# Shaping a minibinder for a Streptomyces beta-lactamase

The target is the class A beta-lactamase catalytic domain of a Streptomyces protein.

Target sequence: MDIDGRVDAFVGNAPSRAVLLRSLRGRDVCVRRNADRVFPAASLMKVPLAIAVLEQLDATRVVRRSELGRTAYPSVLEVFDERHEFTLVELCGLMLATSDNPIGTFLVELVGMEAVTATAERAGAHHTHMRVGFSDRDLGAAARSSTTTADDMALILRYAATQAHLRPVLGALRNSVRNFRLPLRLPDDLKVAHKTGSLRRLAHDAGILFGRHHDLIAVFLTEDQADTAAVGIQIGDCMADVWRLLGEPV

Starting design: MDLVEEIIDKILKLHGADEIPEESYKRFREKVENLKKEFDPNRNLSKFFDMAELLFFEEKGVII

Predicted structure:
Amino acid sequence: MDIDGRVDAFVGNAPSRAVLLRSLRGRDVCVRRNADRVFPAASLMKVPLAIAVLEQLDATRVVRRSELGRTAYPSVLEVFDERHEFTLVELCGLMLATSDNPIGTFLVELVGMEAVTATAERAGAHHTHMRVGFSDRDLGAAARSSTTTADDMALILRYAATQAHLRPVLGALRNSVRNFRLPLRLPDDLKVAHKTGSLRRLAHDAGILFGRHHDLIAVFLTEDQADTAAVGIQIGDCMADVWRLLGEPV
Amino acid sequence: MDLVEEIIDKILKLHGADEIPEESYKRFREKVENLKKEFDPNRNLSKFFDMAELLFFEEKGVII
């Protein structure tokens, strides 16, 4: 089974599953399935949000913990006292590594959703629109109003990987605490920069694998899935099979 | 002791069992049991726990 066949086995005939694989280094790979289909972005929107903040604001600007909100859900901010100070670049890093919603909410209020959409457009991502934040008020049907595509996420990730001023974005993504989906079956020492996105019936992962011989953009978008944990395993299994077919260690 | 039951119990204690409807609890529990069929918690407890915890937050409608 070749890479195209393996990806076809994951996608099947389901329009609710999209895959994009594109090499940046190594063997020339370009596999696209439903890659222009629009999906709810969920927390994938945090990637262009971090880019917008670092490009449009002073990344060294200091923010106190007390200026950031709280949530009923777990937040990395709960390990800091009220007087702790962050730079904006540090907040972007924590948000991307932990998918923290209070930080995301603060950064959206600071830079604006229109700026995030414009940032995606500058990267060539014309179907990526931020329309909802990450606050506790943004639950329910409205939570699905921000959009992206697999093509768009690949363009945004390539932009982040090629711009020196965006190294902190890539670095944070390489330190994601969500070590499932794309990296699930991969060696622990493989460098994977990725961002997951999750909602009820929706499971995404978008990232770059930095291998011995290949740098590979991999985007998996899924919606309308009865069991997102099972889908997450299927993403990990597919990614490992592709990585093996490229001759990379698994 | 059943490791999956222990993990479910810990998630509920951490995040409040009464914060979701009974039907949501049943879906959460069923999905965690199905997860065990495809990913062994004894081989990687932290990854299993993270995936199971995410299933709980999905029932609460959180963007993650």
């Amino acid at each position: 089974m070749d890479i195209d066949g393996r990806v076809d086995a994951f996608v099947g005939n389901a329009p609710s599953r999209a895959v994009l694989l594109r090499s940046l280094r190594g063997r020339d790979v370009c596999v696209r399935r439903n890659a222009d289909r629009v999906f709810p972005a969920a927390s994938l929107m945090k990637v262009p949000l971090a880019i917008a903040v670092l490009e449009q604001l002073d990344a060294t600007r200091v923010v106190r913990r007390s200026e950031l909100g709280r949530t009923a859900y777990p937040s990395v901010l709960e390990v800091f006292d009220e007087r702790h100070e962050f730079t904006l670049v540090e907040l972007c890093g924590l948000m991307l590594a932990t998918s923290d919603n209070p930080i995301g909410t603060f950064l959206v209020e600071l830079v604006g959703m229109e700026a995030v959409t414009a940032t995606a457009e500058r990267a060539g991502a014309h179907h990526t629109h931020m329309r909802v934040g990450f606050s506790d008020r943004d639950l329910g049907a409205a939570a699905r109003s921000s959009t992206t595509t697999a093509d768009d996420m690949a363009l945004i990730l390539r932009y982040a990987a090629t711009q020196a001023h965006l190294r902190p974005v890539l670095g944070a993504l390489r330190n994601s605490v969500r070590n499932f989906r794309l990296p699930l079956r991969l060696p622990d020492d493989l460098k994977v920069a990725h961002k997951t996105g999750s909602l009820r019936r929706l499971a995404h992962d978008a990232g770059i694998l930095f291998g011995r011989h290949h740098d590979l953009i991999a985007v998996f978008l899924t919606e309308d899935q009865a069991d997102t944990a099972a889908v997450g395993i299927q993403i990990g299994d597919c990614m490992a099979d592709v990585w093996r077919l490229l001759g990379e260690p698994v | 002791m059943d490791l999956v039951e222990e993990i479910i119990d810990k998630i509920l204690k951490l995040h409040g069992a009464d914060e979701i409807p009974e039907e949501s609890y049943k879906r959460f529990r069923e999905k965690v049991e199905n997860l065990k069929k495809e990913f062994d918690p004894n081989r990687n407890l932290s990854k299993f726990f993270d995936m199971a915890e995410l299933l709980f937050f999905e029932e609460k409608g959180v963007i993650i």

This 64-residue binder leans mainly on its third helix, which lies against target Y73, F180 and the stretch from S198 to R200. Its second helix meets target I233, and its tail reaches target S43 and F134. All structures and outcomes here are a model's predictions, untested by experiment. Each design is made from, and compared with, the best so far, called the baseline.

## 1. L55Y and E58I

Q: What happens when L55Y and E58I enter the third helix together?

A: Predicted binding is much weaker. Originally, L55 touches target A229, while E58 rests against target L199, R200 and T228 and hydrogen-bonds to T228. The model cannot place the new design reliably. Added bulk or the lost hydrogen bond could be responsible, and both edits are dropped.

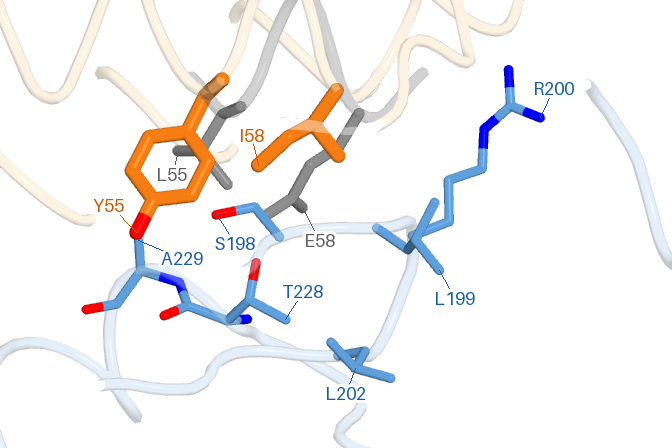
L55Y and E58I near target L199, R200, T228 and A229, with old side chains gray, new ones orange and target residues blue. Here and below, any dashes link polar atoms that lie close in one sampled model; a bond that most other predictions lack is treated as absent in the text.

## 2. K47R

Q: How does K47R, exchanging one positive side chain for another in the third helix, fare?

A: It weakens predicted binding. Like lysine, arginine hydrogen-bonds to the backbone of target N179 and L184. It also adds nonpolar contact with L184 and a salt bridge to target D188. These gains do not explain the result, and lysine stays.

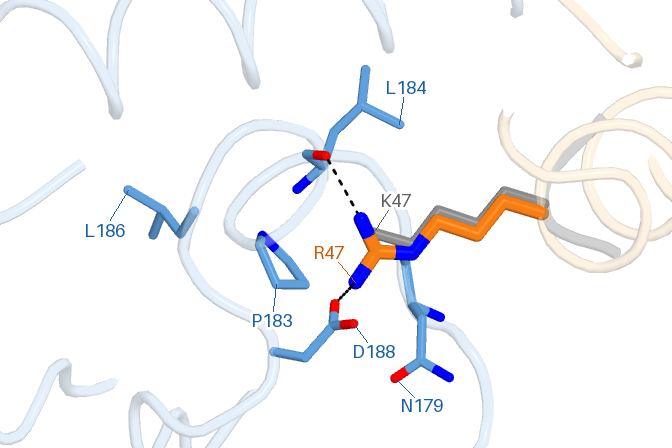
K47R beside target N179, L184 and D188.

## 3. P21D

Q: What does P21D do in the loop following the first helix?

A: Predicted binding is stronger. Neither residue makes lasting contact with the target, so the contacts offer no explanation. Aspartate often stabilizes the start of a helix and might help the binder's own fold. D21 joins the baseline.

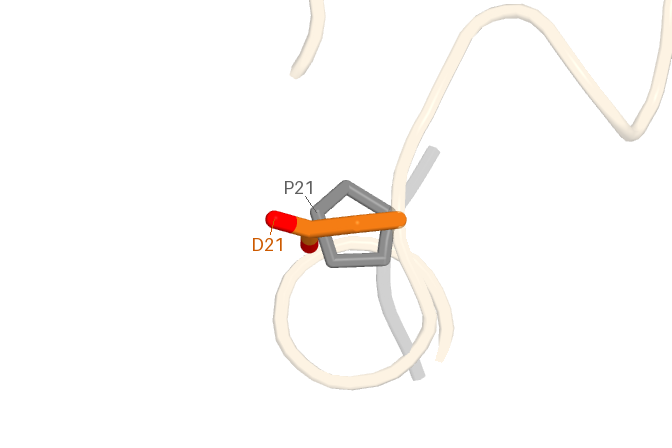
P21D, with no target residue close enough to draw.

## 4. K60F

Q: What follows from K60F, late in the third helix?

A: The design has much weaker predicted binding. K60 only grazes target D138 and R200, and phenylalanine similarly skims R137 and D138. A greasy ring may be poorly suited to these charged surroundings, though such faint contacts hardly account for so large an effect. K60 is kept.

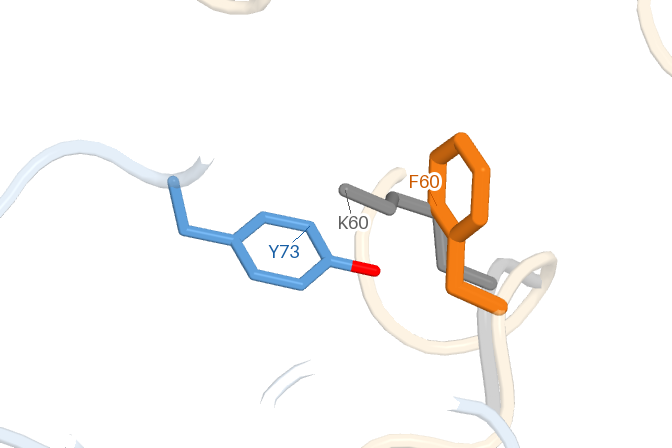
K60F with target Y73.

## 5. L35W and F57I

Q: What if L35W adds a ring to the second helix while F57I removes one from the third?

A: Predicted binding becomes much weaker. W35 keeps leucine's contact with target I233 and adds A229. I57, however, loses phenylalanine's hold on target Y73 and P74. That loss is a plausible cause, but the pair cannot be separated, and neither edit is retained.

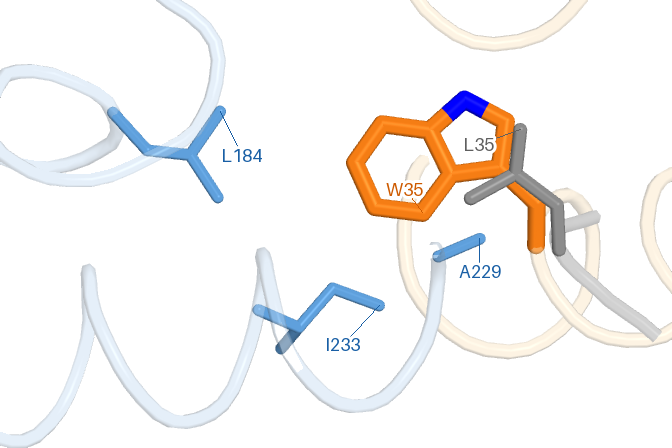
L35W near target L184, A229 and I233.

## 6. E58D

Q: How does E58D, which keeps the charge on a shorter side chain, compare?

A: Its predicted binding is much weaker. Glutamate touches target L199, R200 and T228, with a hydrogen bond to T228 and a backbone hydrogen bond with R200. Aspartate merely rests against R200. Reach appears to matter as well as charge, and E58 stays.

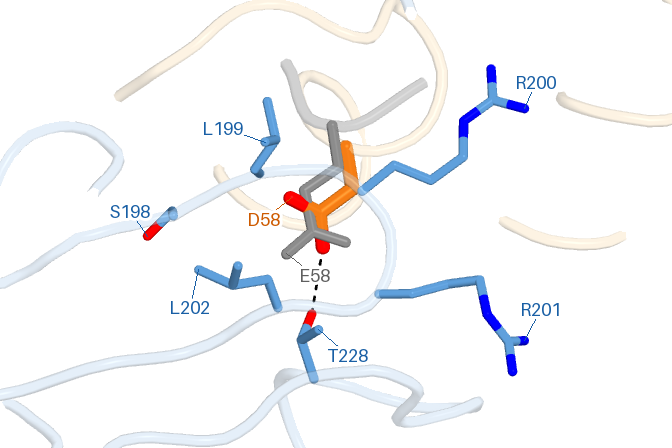
E58D among target L199, R200 and T228.

## 7. I63H

Q: What is the effect of I63H in the tail?

A: Predicted binding is weaker. Isoleucine nestles among target A42, S43, F134, A143 and L199. Histidine preserves the backbone hydrogen bond to target N101 but loses S43 and A143. A flat, polar ring probably fills this largely nonpolar pocket less well. Although binder E59 gains a salt bridge to target R200, the baseline keeps I63.

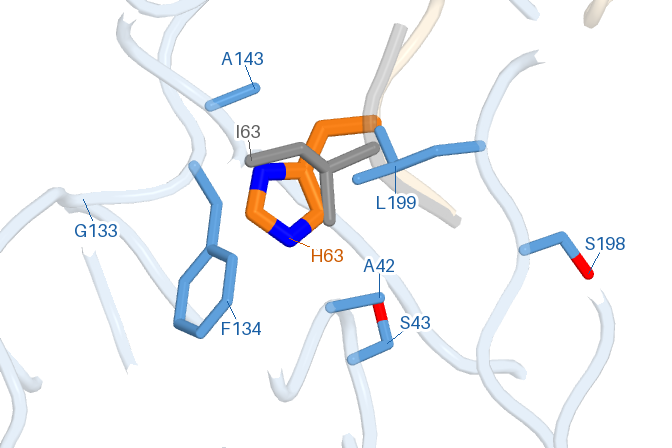
I63H with target A42, S43, F134, A143 and L199.

## 8. F57W

Q: What does the larger ring of F57W bring?

A: Predicted binding is about the same. Tryptophan covers target Y73 and P74, as phenylalanine does, and extends to A72, while binder I63 loses touch with target S43. This patch seems to accept either aromatic residue. With no clear gain, F57 remains.

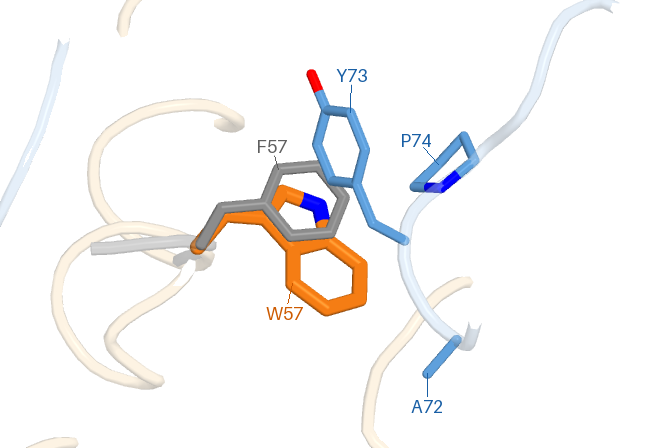
F57W against target A72, Y73 and P74.

## 9. E58P

Q: How does the third helix respond to E58P?

A: Much weaker binding is predicted. Glutamate's contacts with target L199, R200 and T228 give way to an uncertain placement of the whole binder. Proline cannot replace the side-chain hydrogen bond and may also distort the helix. The baseline is unchanged.

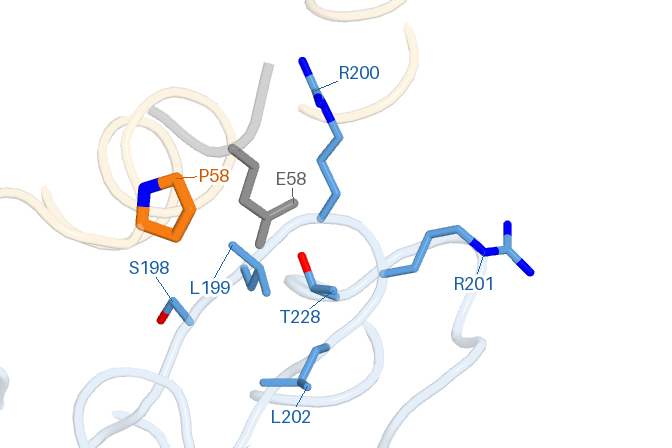
E58P laid onto the baseline's pose, near target L199, R200 and T228.

## 10. K31P and E58A

Q: What comes of combining K31P in the second helix with E58A?

A: The pair makes predicted binding much weaker. Position 31 stays marginal, brushing target D227 and A229 instead of A226. Alanine retains only target L199, giving up glutamate's hydrogen bonds, although binder E59 pairs with target R200. Either the stripped side chain or a proline within a helix could be costly. Neither is carried forward.

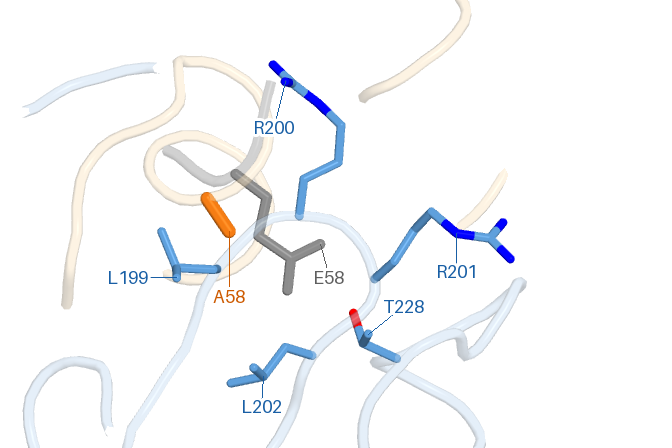
E58A near target L199, R200 and T228.

## 11. E58L and K60F

Q: How do E58L and K60F behave together?

A: Predicted binding is much weaker, and the model finds no dependable arrangement. Leucine cannot supply glutamate's hydrogen bond to target T228, and phenylalanine replaces a lysine at the fringe of target D138 and R200. K60F is already unfavorable alone, so leucine's share is unclear. Both are discarded.

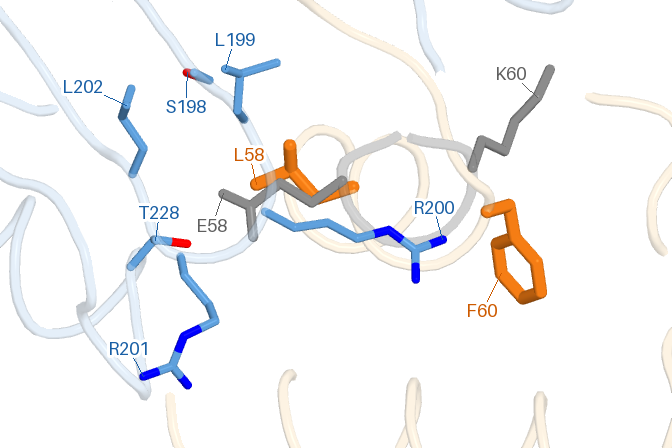
E58L and K60F, shown with target L199, R200 and T228.

## 12. E38L and L54V

Q: What happens with E38L in the second helix and L54V in the third?

A: Together they give stronger predicted binding. L38 keeps glutamate's contact with target I233 and adds A230, plausibly a better match for this nonpolar patch. The smaller V54 stays on target F180 and adds R178, while binder L35 gains target A229. Neither edit can be credited alone, and both enter the baseline, where E58 now forms a salt bridge with target R181.

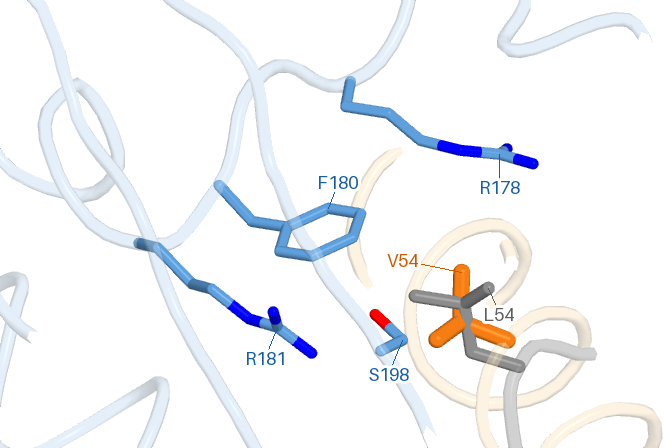
L54V beside target R178, F180 and R181.

## 13. L38Y and E58D

Q: How does this baseline take L38Y with E58D?

A: Predicted binding turns much weaker. Tyrosine keeps target I233 and gains a backbone hydrogen bond with R185, but loses A230. Aspartate still hydrogen-bonds to target T228, yet gives up the R181 salt bridge and the close fit against S198 and L199. This echoes E58D alone, though tyrosine may contribute. L38 and E58 stay.

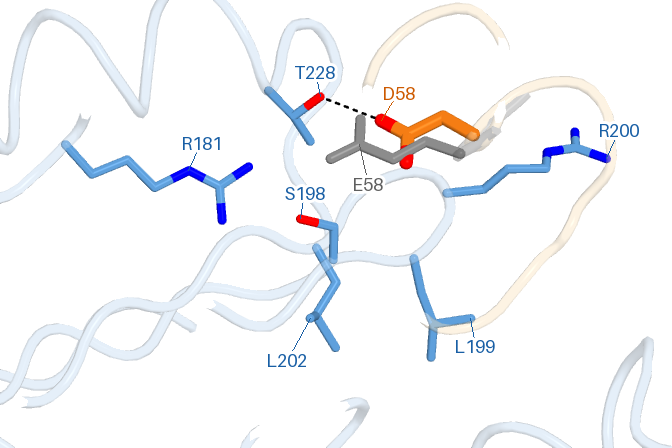
E58D near target R181, S198, L199 and T228.

## 14. V62I

Q: What does one extra carbon, through V62I, do in the tail?

A: It strengthens predicted binding. Valine only skims target Y73, N101 and their neighbors, whereas isoleucine settles against target D136 and R137, perhaps because it can reach their side-chain carbons. Binder I64 also gains contact with target S198, while I63 loses L199. I62 is carried forward.

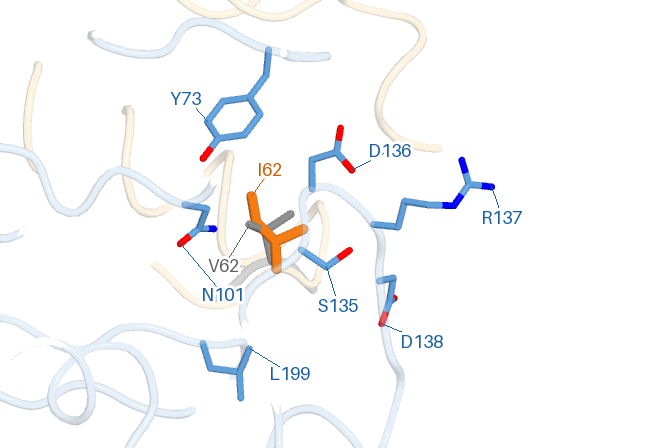
V62I near target Y73, N101, D136 and R137.

## 15. M51V

Q: What results from M51V in the third helix?

A: The outcome is weaker predicted binding. Methionine spans target F180, L184 and I233. Valine keeps F180 and picks up A229 but loses L184 and I233, suggesting that it is too short to bridge this hydrophobic surface. M51 stays.

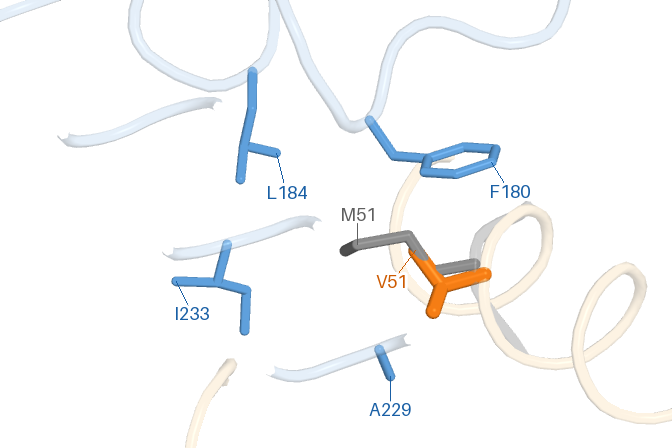
M51V among target F180, L184, A229 and I233.

## What the target wants

The best design carries P21D, E38L, L54V and V62I, and its predicted binding is much stronger than the starting design's.

Final design: MDLVEEIIDKILKLHGADEIDEESYKRFREKVENLKKLFDPNRNLSKFFDMAEVLFFEEKGIII

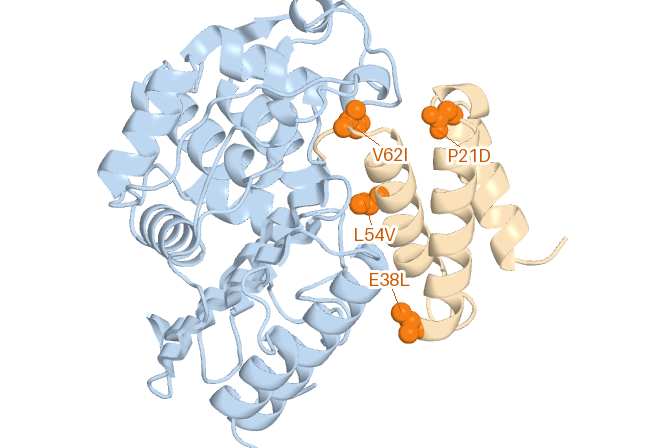
The final complex, with the target pale blue, the binder pale orange and side chains that differ from the start as orange spheres.

The predictions favor glutamate at binder position 58, long enough to reach target T228 and R181. They favor nonpolar cover over target F180, L184, A230 and I233, supplied by binder L35, F39, a long M51, and L38 and V54 as a pair. An aromatic residue at binder 57 suits target Y73.

In the tail, the model prefers I62 against target D136 and R137 and I63 in the pocket by target F134, with the I64 backbone hydrogen-bonded to target S43 and S198. It also prefers lysine at binder 47, beside target N179 and L184, and aspartate at 21, away from the interface.

The predictions argue against replacing binder E58, even with aspartate, and against arginine at 47, valine at 51, phenylalanine at 60 and histidine at 63.